Engineer: The binder covers a mostly helical surface of a rosid histidine-containing phosphotransfer protein, where a hydrophobic patch adjoins a stretch of glycine and serines, bordered by histidines and charged residues.

The target is: MVGTTLSQELKNYIQSMHDQGVLDHHFDHVKALQNEENPQFVMEVISMFCQDAEIGVAEITRFLNAPVVDFAKVINFVHQLKGSSSSIGGQRMALACRELRQASENRDKERCLEIFERMKQEYNTLRGCLNAISQMERTILENETRRRNP

The starting 64-residue minibinder is: REREREREEDLEELREMLRQFREDVLEALEESDDEEEREGIISFFKRIFRILIEQFEEALEKRR

Predicted structure:
């Protein structure tokens, strides 16, 4: 295992997520905004996205399981999830959000429940990917801090 | 004199990051096929912009 750095491991991981379609080039654009002056940027963006997404998923769950579904509320949360997912590069998640919004506009509860189960699966995949990236970013930052302060 | 040179380099770096950021936002908006998604994109990038600026300001303060 000689010669592989943590930075190279991160690059390889991101490439594998691209190959699986979990991430697209929008994630690369977000990461490109990080430099030595703001080394926690990617970790903070991931944290922000996941916090918002957890709320959105929980609220959509609550509204879809109510005796009478308030589809306008579902659409509002799905709209936010779709925008943030596409912006962070979660293309499969964003597509699932689009399907859920369309079914919600049609007021088709059974279809919404089917799509929402797939959307939750796509979110779990994206969350795992983003958390892994955040952990590698943290380790890289901690190692750089030690080199400056031996 | 050295401090002034450092500030000029920091400002130039910030300008380049903001140019990149603007291009990323414009691309994301262009790729969107509905107006409601664009609102979500704008909201998300506004929060990203806040993070970006706050971290850059913190970096400048640490050089004081």
């Amino acid at each position: 295992m000689v010669g592989t750095t943590l930075s190279q491991e991160l690059k390889n991981y991101i490439q594998s997520m691209h190959d699986q379609g979990v991430l697209d080039h929008h994630f690369d654009h977000v990461k490109a905004l990080q430099n030595e002056e703001n080394p926690q940027f990617v970790m903070e963006v991931i944290s922000m996205f996941c916090q918002d997404a957890e709320i959105g998923v929980a609220e959509i769950t609550r509204f879809l399981n109510a005796p009478v579904v308030d589809f306008a509320k579902v659409i509002n949360f799905v709209h936010q999830l779709k925008g943030s997912s596409s912006s962070i590069g979660g293309q499969r998640m964003a597509l699932a959000c689009r399907e859920l919004r369309q079914a919600s506009e049609n007021r088709d509860k059974e279809r919404c429940l089917e799509i929402f189960e797939r959307m939750k699966q796509e979110y779990n995949t994206l969350r795992g990917c983003l958390n892994a990236i955040s952990q590698m970013e943290r380790t890289i930052l901690e190692n750089e801090t030690r080199r400056r302060n031996p | 004199r050295e401090r002034e040179r450092e500030r000029e380099e920091d400002l130039e770096e910030l300008r380049e990051m903001l140019r990149q950021f603007r291009e990323d936002v414009l691309e994301a908006l262009e790729e969107s096929d509905d107006e409601e998604e664009r609102e979500g994109i704008i909201s998300f990038f506004k929060r990203i912009f806040r993070i970006l600026i706050e971290q850059f300001e913190e970096a400048l303060e640490k050089r004081r």

Analyst: Every structure and binding verdict here comes from computation, not measurement. The binder's second helix lays F44, I48, I51 and L52 across target F41, V45, M48 and F49. Its first helix passes target H26, H29 and L33, and its acidic loop faces target R98 and R101. Each mutant is compared with the reference, the best design so far.

Engineer: Is F21→M with E39→A and Q55→R predicted to improve on the start?

Analyst: No, it is a predicted step backward. Methionine still meets target L33, and position 39 has no lasting partner either way. R55 forms a salt bridge with target E44 but leaves target F41. No single change can be blamed.

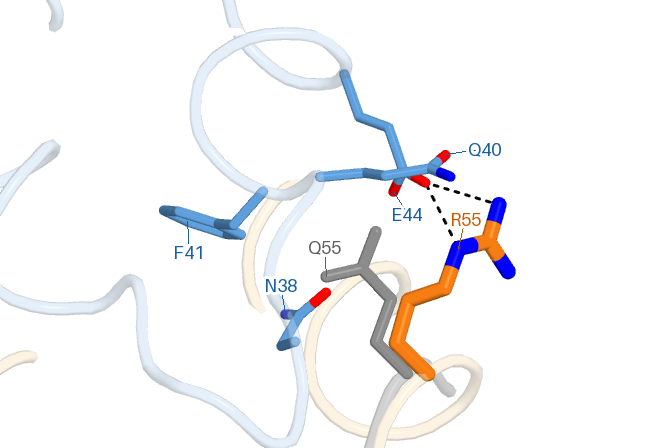
Q55→R near target N38, F41 and E44, with the old side chain gray, the new one orange and target residues blue. In every panel, a dashed line is a polar contact in that particular model; only those that persist from model to model count as bonds in the text.

Engineer: Does F44→Y with I48→F make a stronger binder?

Analyst: No, a far weaker one in the prediction. Y44 gains hydrogen bonds to target D52 and the F49 backbone but loses target I88. F48 leaves target F41 and reaches target V30, M48 and S87. Two larger side chains may fit this central patch poorly.

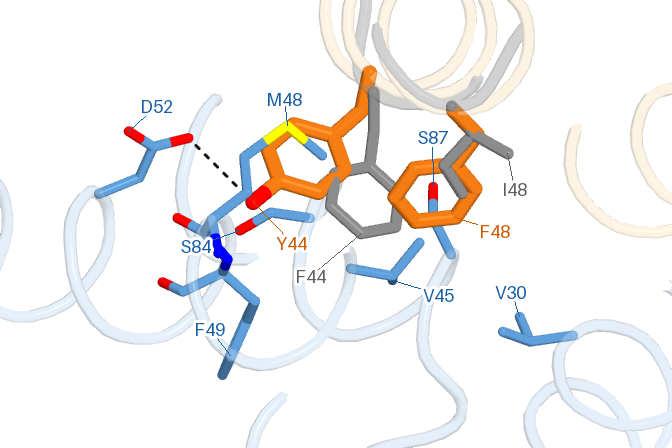
F44→Y and I48→F among target V30, V45, M48, F49 and D52.

Engineer: Tell me plainly whether E31→Y, E39→R and F44→L help or harm.

Analyst: They greatly harm predicted binding. The mutant has no reliable placement, so its contacts are unknown. Losing the binder's F44 ring from the hydrophobic patch, or E31's hydrogen bond to target H26, could contribute.

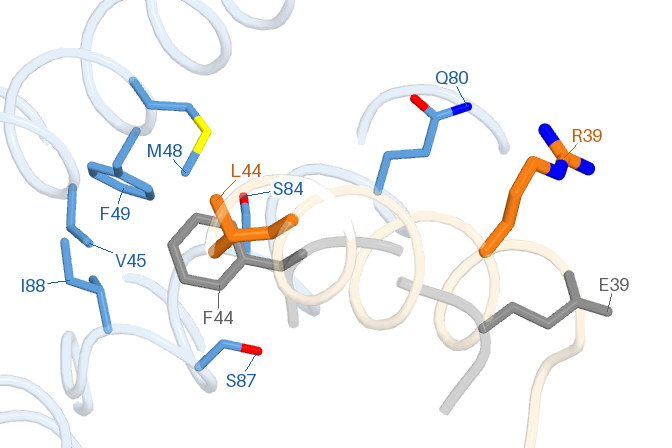
F44→L and E39→R with target M48, F49, Q80 and S84.

Engineer: Are D10→N, E31→P and L52→I likely to be harmful?

Analyst: Yes, a large loss is predicted. P31 drops the hydrogen bond to target H26, and proline may distort the first helix. I52 keeps target F41 but loses target L33, while position 10 remains without a steady partner.

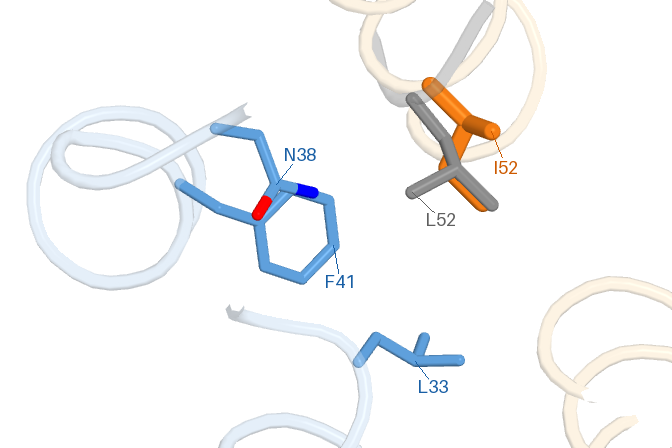
L52→I beside target L33, N38 and F41.

Engineer: Is G40→N with I41→N neutral for binding?

Analyst: No, it is modelled as detrimental. N40 rests against target Q80, which glycine only grazed, and N41 stays on target G83. Binder F44 loses target I88. Burying polar amides this close to the target helix may be costly.

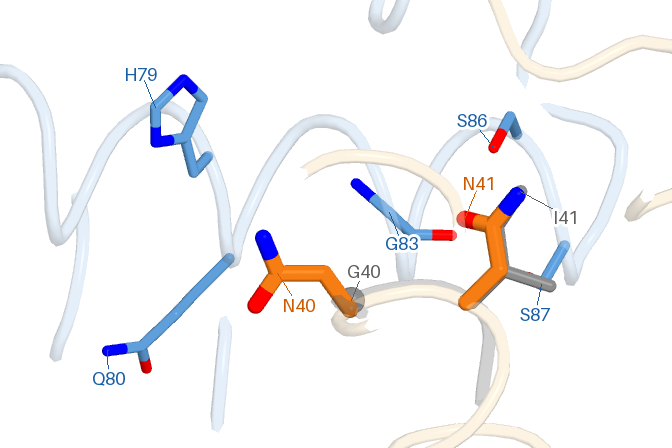
G40→N and I41→N facing target H79, Q80 and G83.

Engineer: Is binding lost with M17→Q, D24→E and E37→Y?

Analyst: No, predicted binding is preserved. Q17 hydrogen-bonds to the backbone of target L33, and E24 reaches target H26 as well as H29. Y37 lies against target H79 and K82, giving up the K82 salt bridge and a hydrogen bond to target S86. Gains and losses may cancel, and the reference stands.

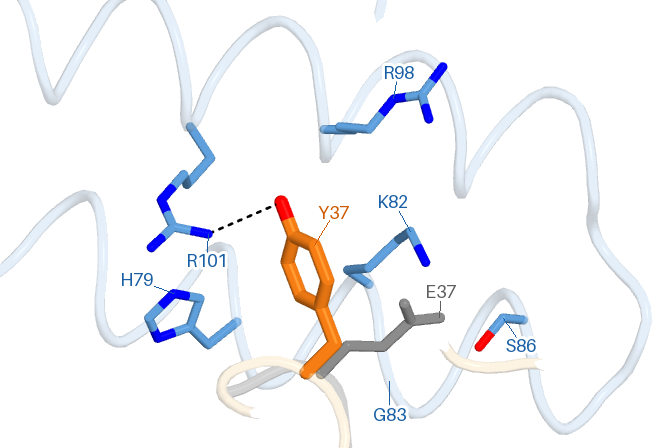
E37→Y near target H79, K82 and S86.

Engineer: Does A28→N with F44→N improve on the reference?

Analyst: No, computed binding falls. N28 gains a hydrogen bond to target H26. N44 touches target S84 and S87 but abandons target M48, F49 and I88, which probably outweighs that gain.

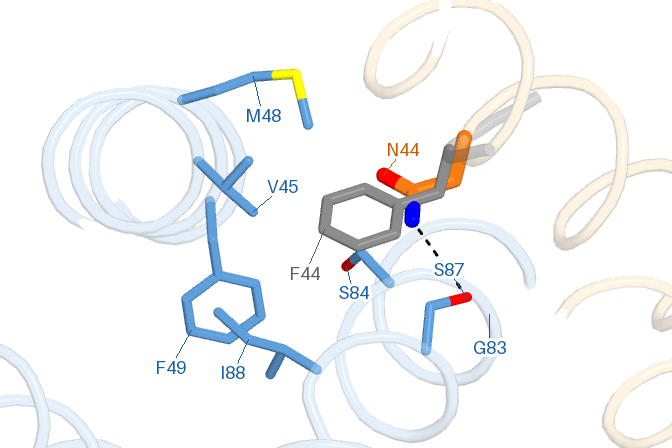
F44→N among target M48, F49, S84, S87 and I88.

Engineer: Is the mutant with D24→Q and A59→F a stronger binder?

Analyst: No, it is expected to bind about as well. Q24 hydrogen-bonds to the backbone of target H29 and reaches target L33. F59 meets target E37, as alanine did, while binder D33 and R63 lose their salt bridges. Neither change is kept.

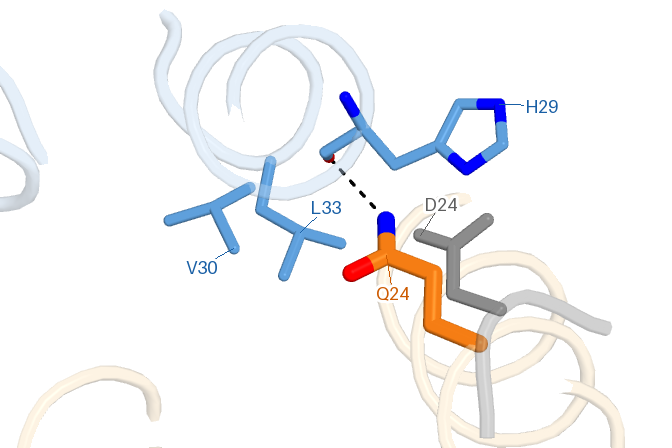
D24→Q beside target H29, V30 and L33.

Engineer: Do D24→Y, D34→Y and A59→L help or harm?

Analyst: Neither, really, in the prediction. Y24 spreads over target H29, V30, L33 and S87, its hydrogen bond moving from H29 to the S87 backbone. Y34 trades a salt bridge with target R101 for packing against target K82, R98 and R101, and L59 stays on target E37. The broader contact brings no clear gain, so the start remains the reference.

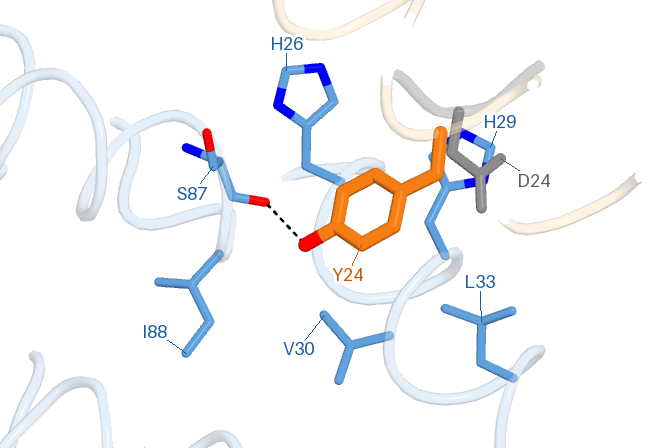
D24→Y with target H29, V30, L33 and S87.

Engineer: Is M17→L with A28→V likely to be harmful?

Analyst: No, it is predicted to be beneficial. Both old side chains only brushed the target. L17 now settles against target L33, and V28 against target H26, S86 and S87, although binder F44 loses target I88. The pair plausibly fills gaps beneath the first helix, and this mutant becomes the reference.

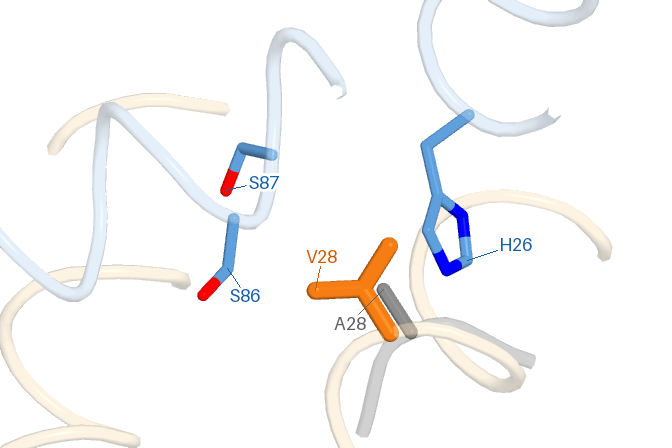
A28→V facing target H26, S86 and S87.

Engineer: Are L52→Q, A59→S and R63→A neutral together?

Analyst: No, they are strongly detrimental in the model. Q52 stays on target F41 and hydrogen-bonds to the target L33 backbone. S59 hydrogen-bonds to target E37, but A63 forfeits the salt bridge there. The new bonds probably cannot repay a lost charge pair and a polar group on the hydrophobic patch.

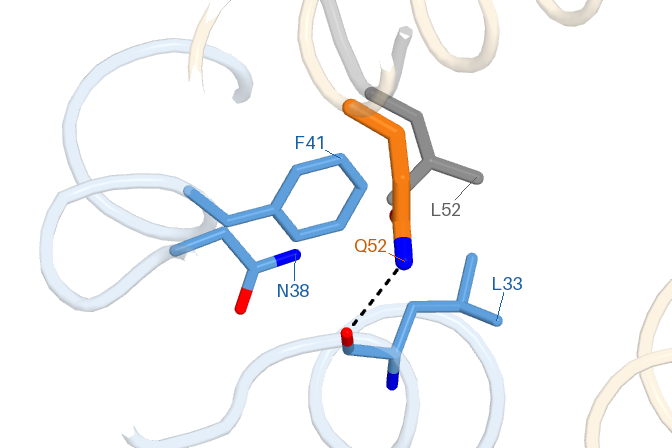
L52→Q near target L33, N38 and F41.

Engineer: Is binding lost with E13→L, F21→L and I41→V?

Analyst: No, predicted binding is gained. L13 replaces a hydrogen bond to target N35 with packing and removes a negative charge near target E37, possibly easing repulsion. The smaller L21 and V41 retain target L33 and G83, respectively. Binder D33 adds salt bridges to target K82 and R101, and binder F56 meets target N38. All three changes enter the reference.

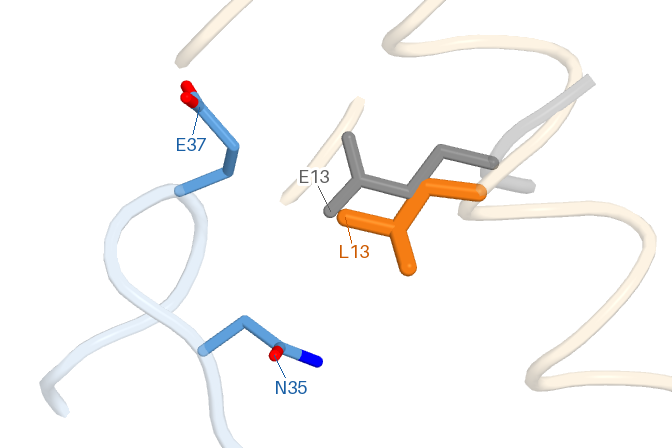
E13→L beside target N35 and E37.

Engineer: Are E37→R, F45→L and R47→S an improvement?

Analyst: No, they are a large predicted step backward. No trustworthy arrangement of the complex emerges. In the reference, binder E37 and R47 pair with target K82 and D52, and binder F45 touches target S87. Removing both charge pairs and putting arginine near lysine may be responsible.

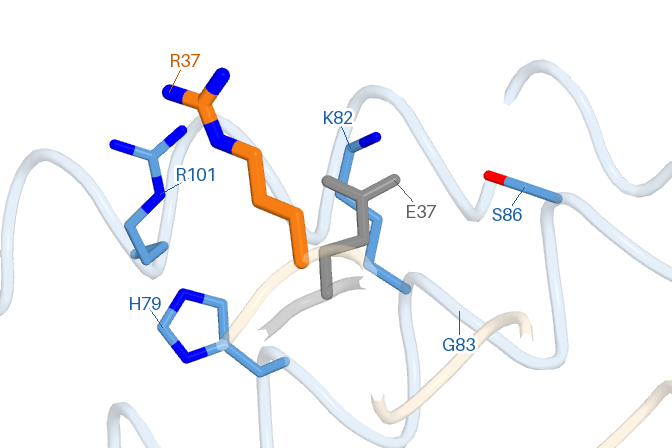
E37→R, overlaid on the earlier design's pose, near target H79, K82 and R101.

Engineer: Do L17→A, D33→N and E37→L give a stronger binder?

Analyst: No, it is computed to be much weaker. A17 scarcely reaches target L33. N33 loses the salt bridges to target K82, R98 and R101, and L37 touches K82 without pairing with its charge. Binder V28 also leaves target S86 and S87. Neutralizing both acids may leave this basic patch poorly matched.

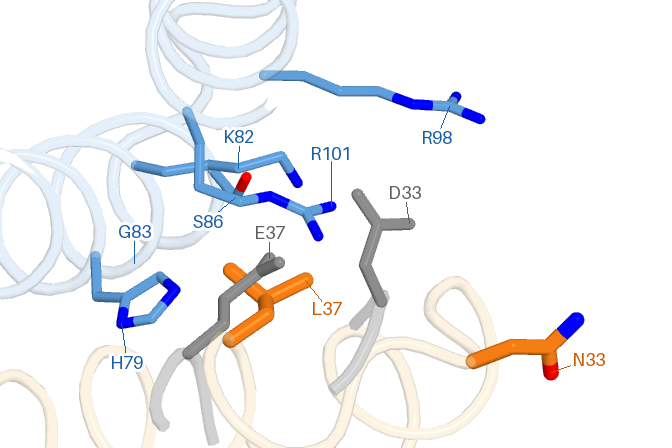
D33→N and E37→L with target K82, R98 and R101.

Engineer: Plainly, do L17→M, D33→F and I51→A help or harm?

Analyst: They harm predicted binding severely. The binder shifts, with F33 leaving the basic patch for target H26, S86 and S87, and M17 moving from target L33 to target E37. A51 loses nearly all of isoleucine's contact with target F41, E44 and M48. Both a charged anchor and a hydrophobic one appear to be gone.

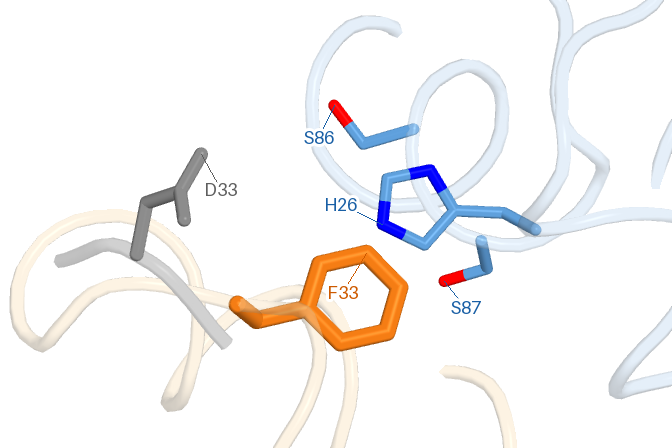
D33→F near target H26, S86 and S87, with the old binder overlaid on the new pose.

Engineer: Are D10→I, D24→L and Q55→A likely to be harmful?

Analyst: No, a benefit is expected. I10 keeps touching target E37 without aspartate's like charge. L24 exchanges hydrogen bonds to target H26 and H29 for packing against both and target V30. A55 retains target N38 but loses target F41 and E44. Less repulsion and better nonpolar packing may outweigh those losses, and this mutant is the new reference.

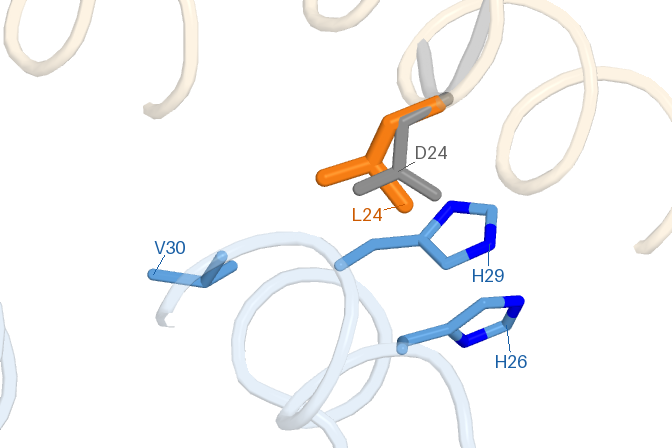
D24→L beside target H26, H29 and V30.

Engineer: Is E31→R with F44→Y neutral?

Analyst: No, it is predicted to be detrimental. R31 touches target H26 but loses the hydrogen bond. Y44 keeps phenylalanine's partners, target M48, F49, S84 and S87, so the contacts reveal no cost for its hydroxyl. Neither change is kept.

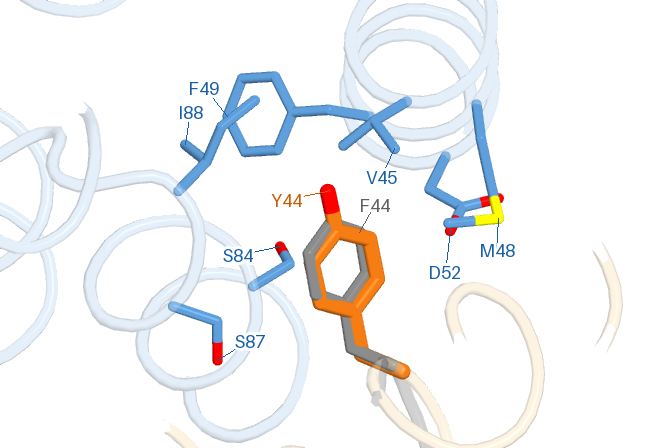
F44→Y among target M48, F49, S84 and S87.

Engineer: Which design is best overall?

Analyst: It carries D10→I, E13→L, M17→L, F21→L, D24→L, A28→V, I41→V and Q55→A. Its interface is confidently modelled, and its predicted binding is far better than the start's.

Its sequence is: REREREREEILELLRELLRQLRELVLEVLEESDDEEEREGVISFFKRIFRILIEAFEEALEKRR

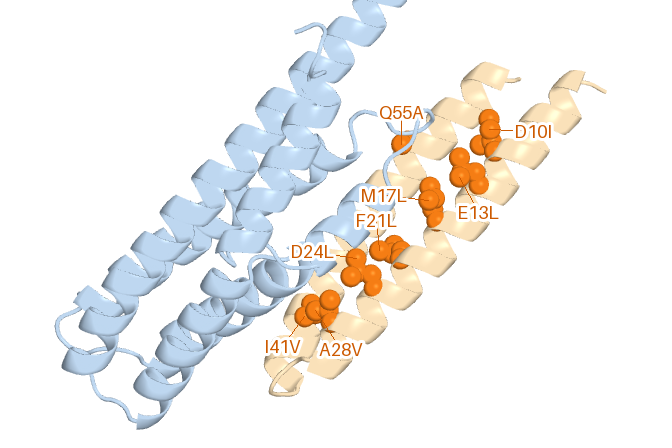
The final complex, with the target pale blue, the binder pale orange and side chains that differ from the start as orange spheres.

Engineer: What does this target want from a binder?

Analyst: The changes come in groups, so each position's role is an inference. On the binder's second helix, the predictions favor phenylalanine at 44 and aliphatic side chains at 48, 51 and 52 over the hydrophobic patch, with glycine at 40 and a compact nonpolar residue at 41. On the first helix, they favor leucine at 17, 21 and 24, valine at 28, and nonpolar residues in place of acids at 10 and 13, near target E37.

They also favor keeping matched polar partners: binder D33 and E37 at the basic patch, R47 at target D52, R63 at target E37, and E31 at target H26. They disfavor replacing binder F44, making central side chains polar, or stripping the acids that face target K82. Extra hydrogen bonds or bulk alone do not assure better predicted binding.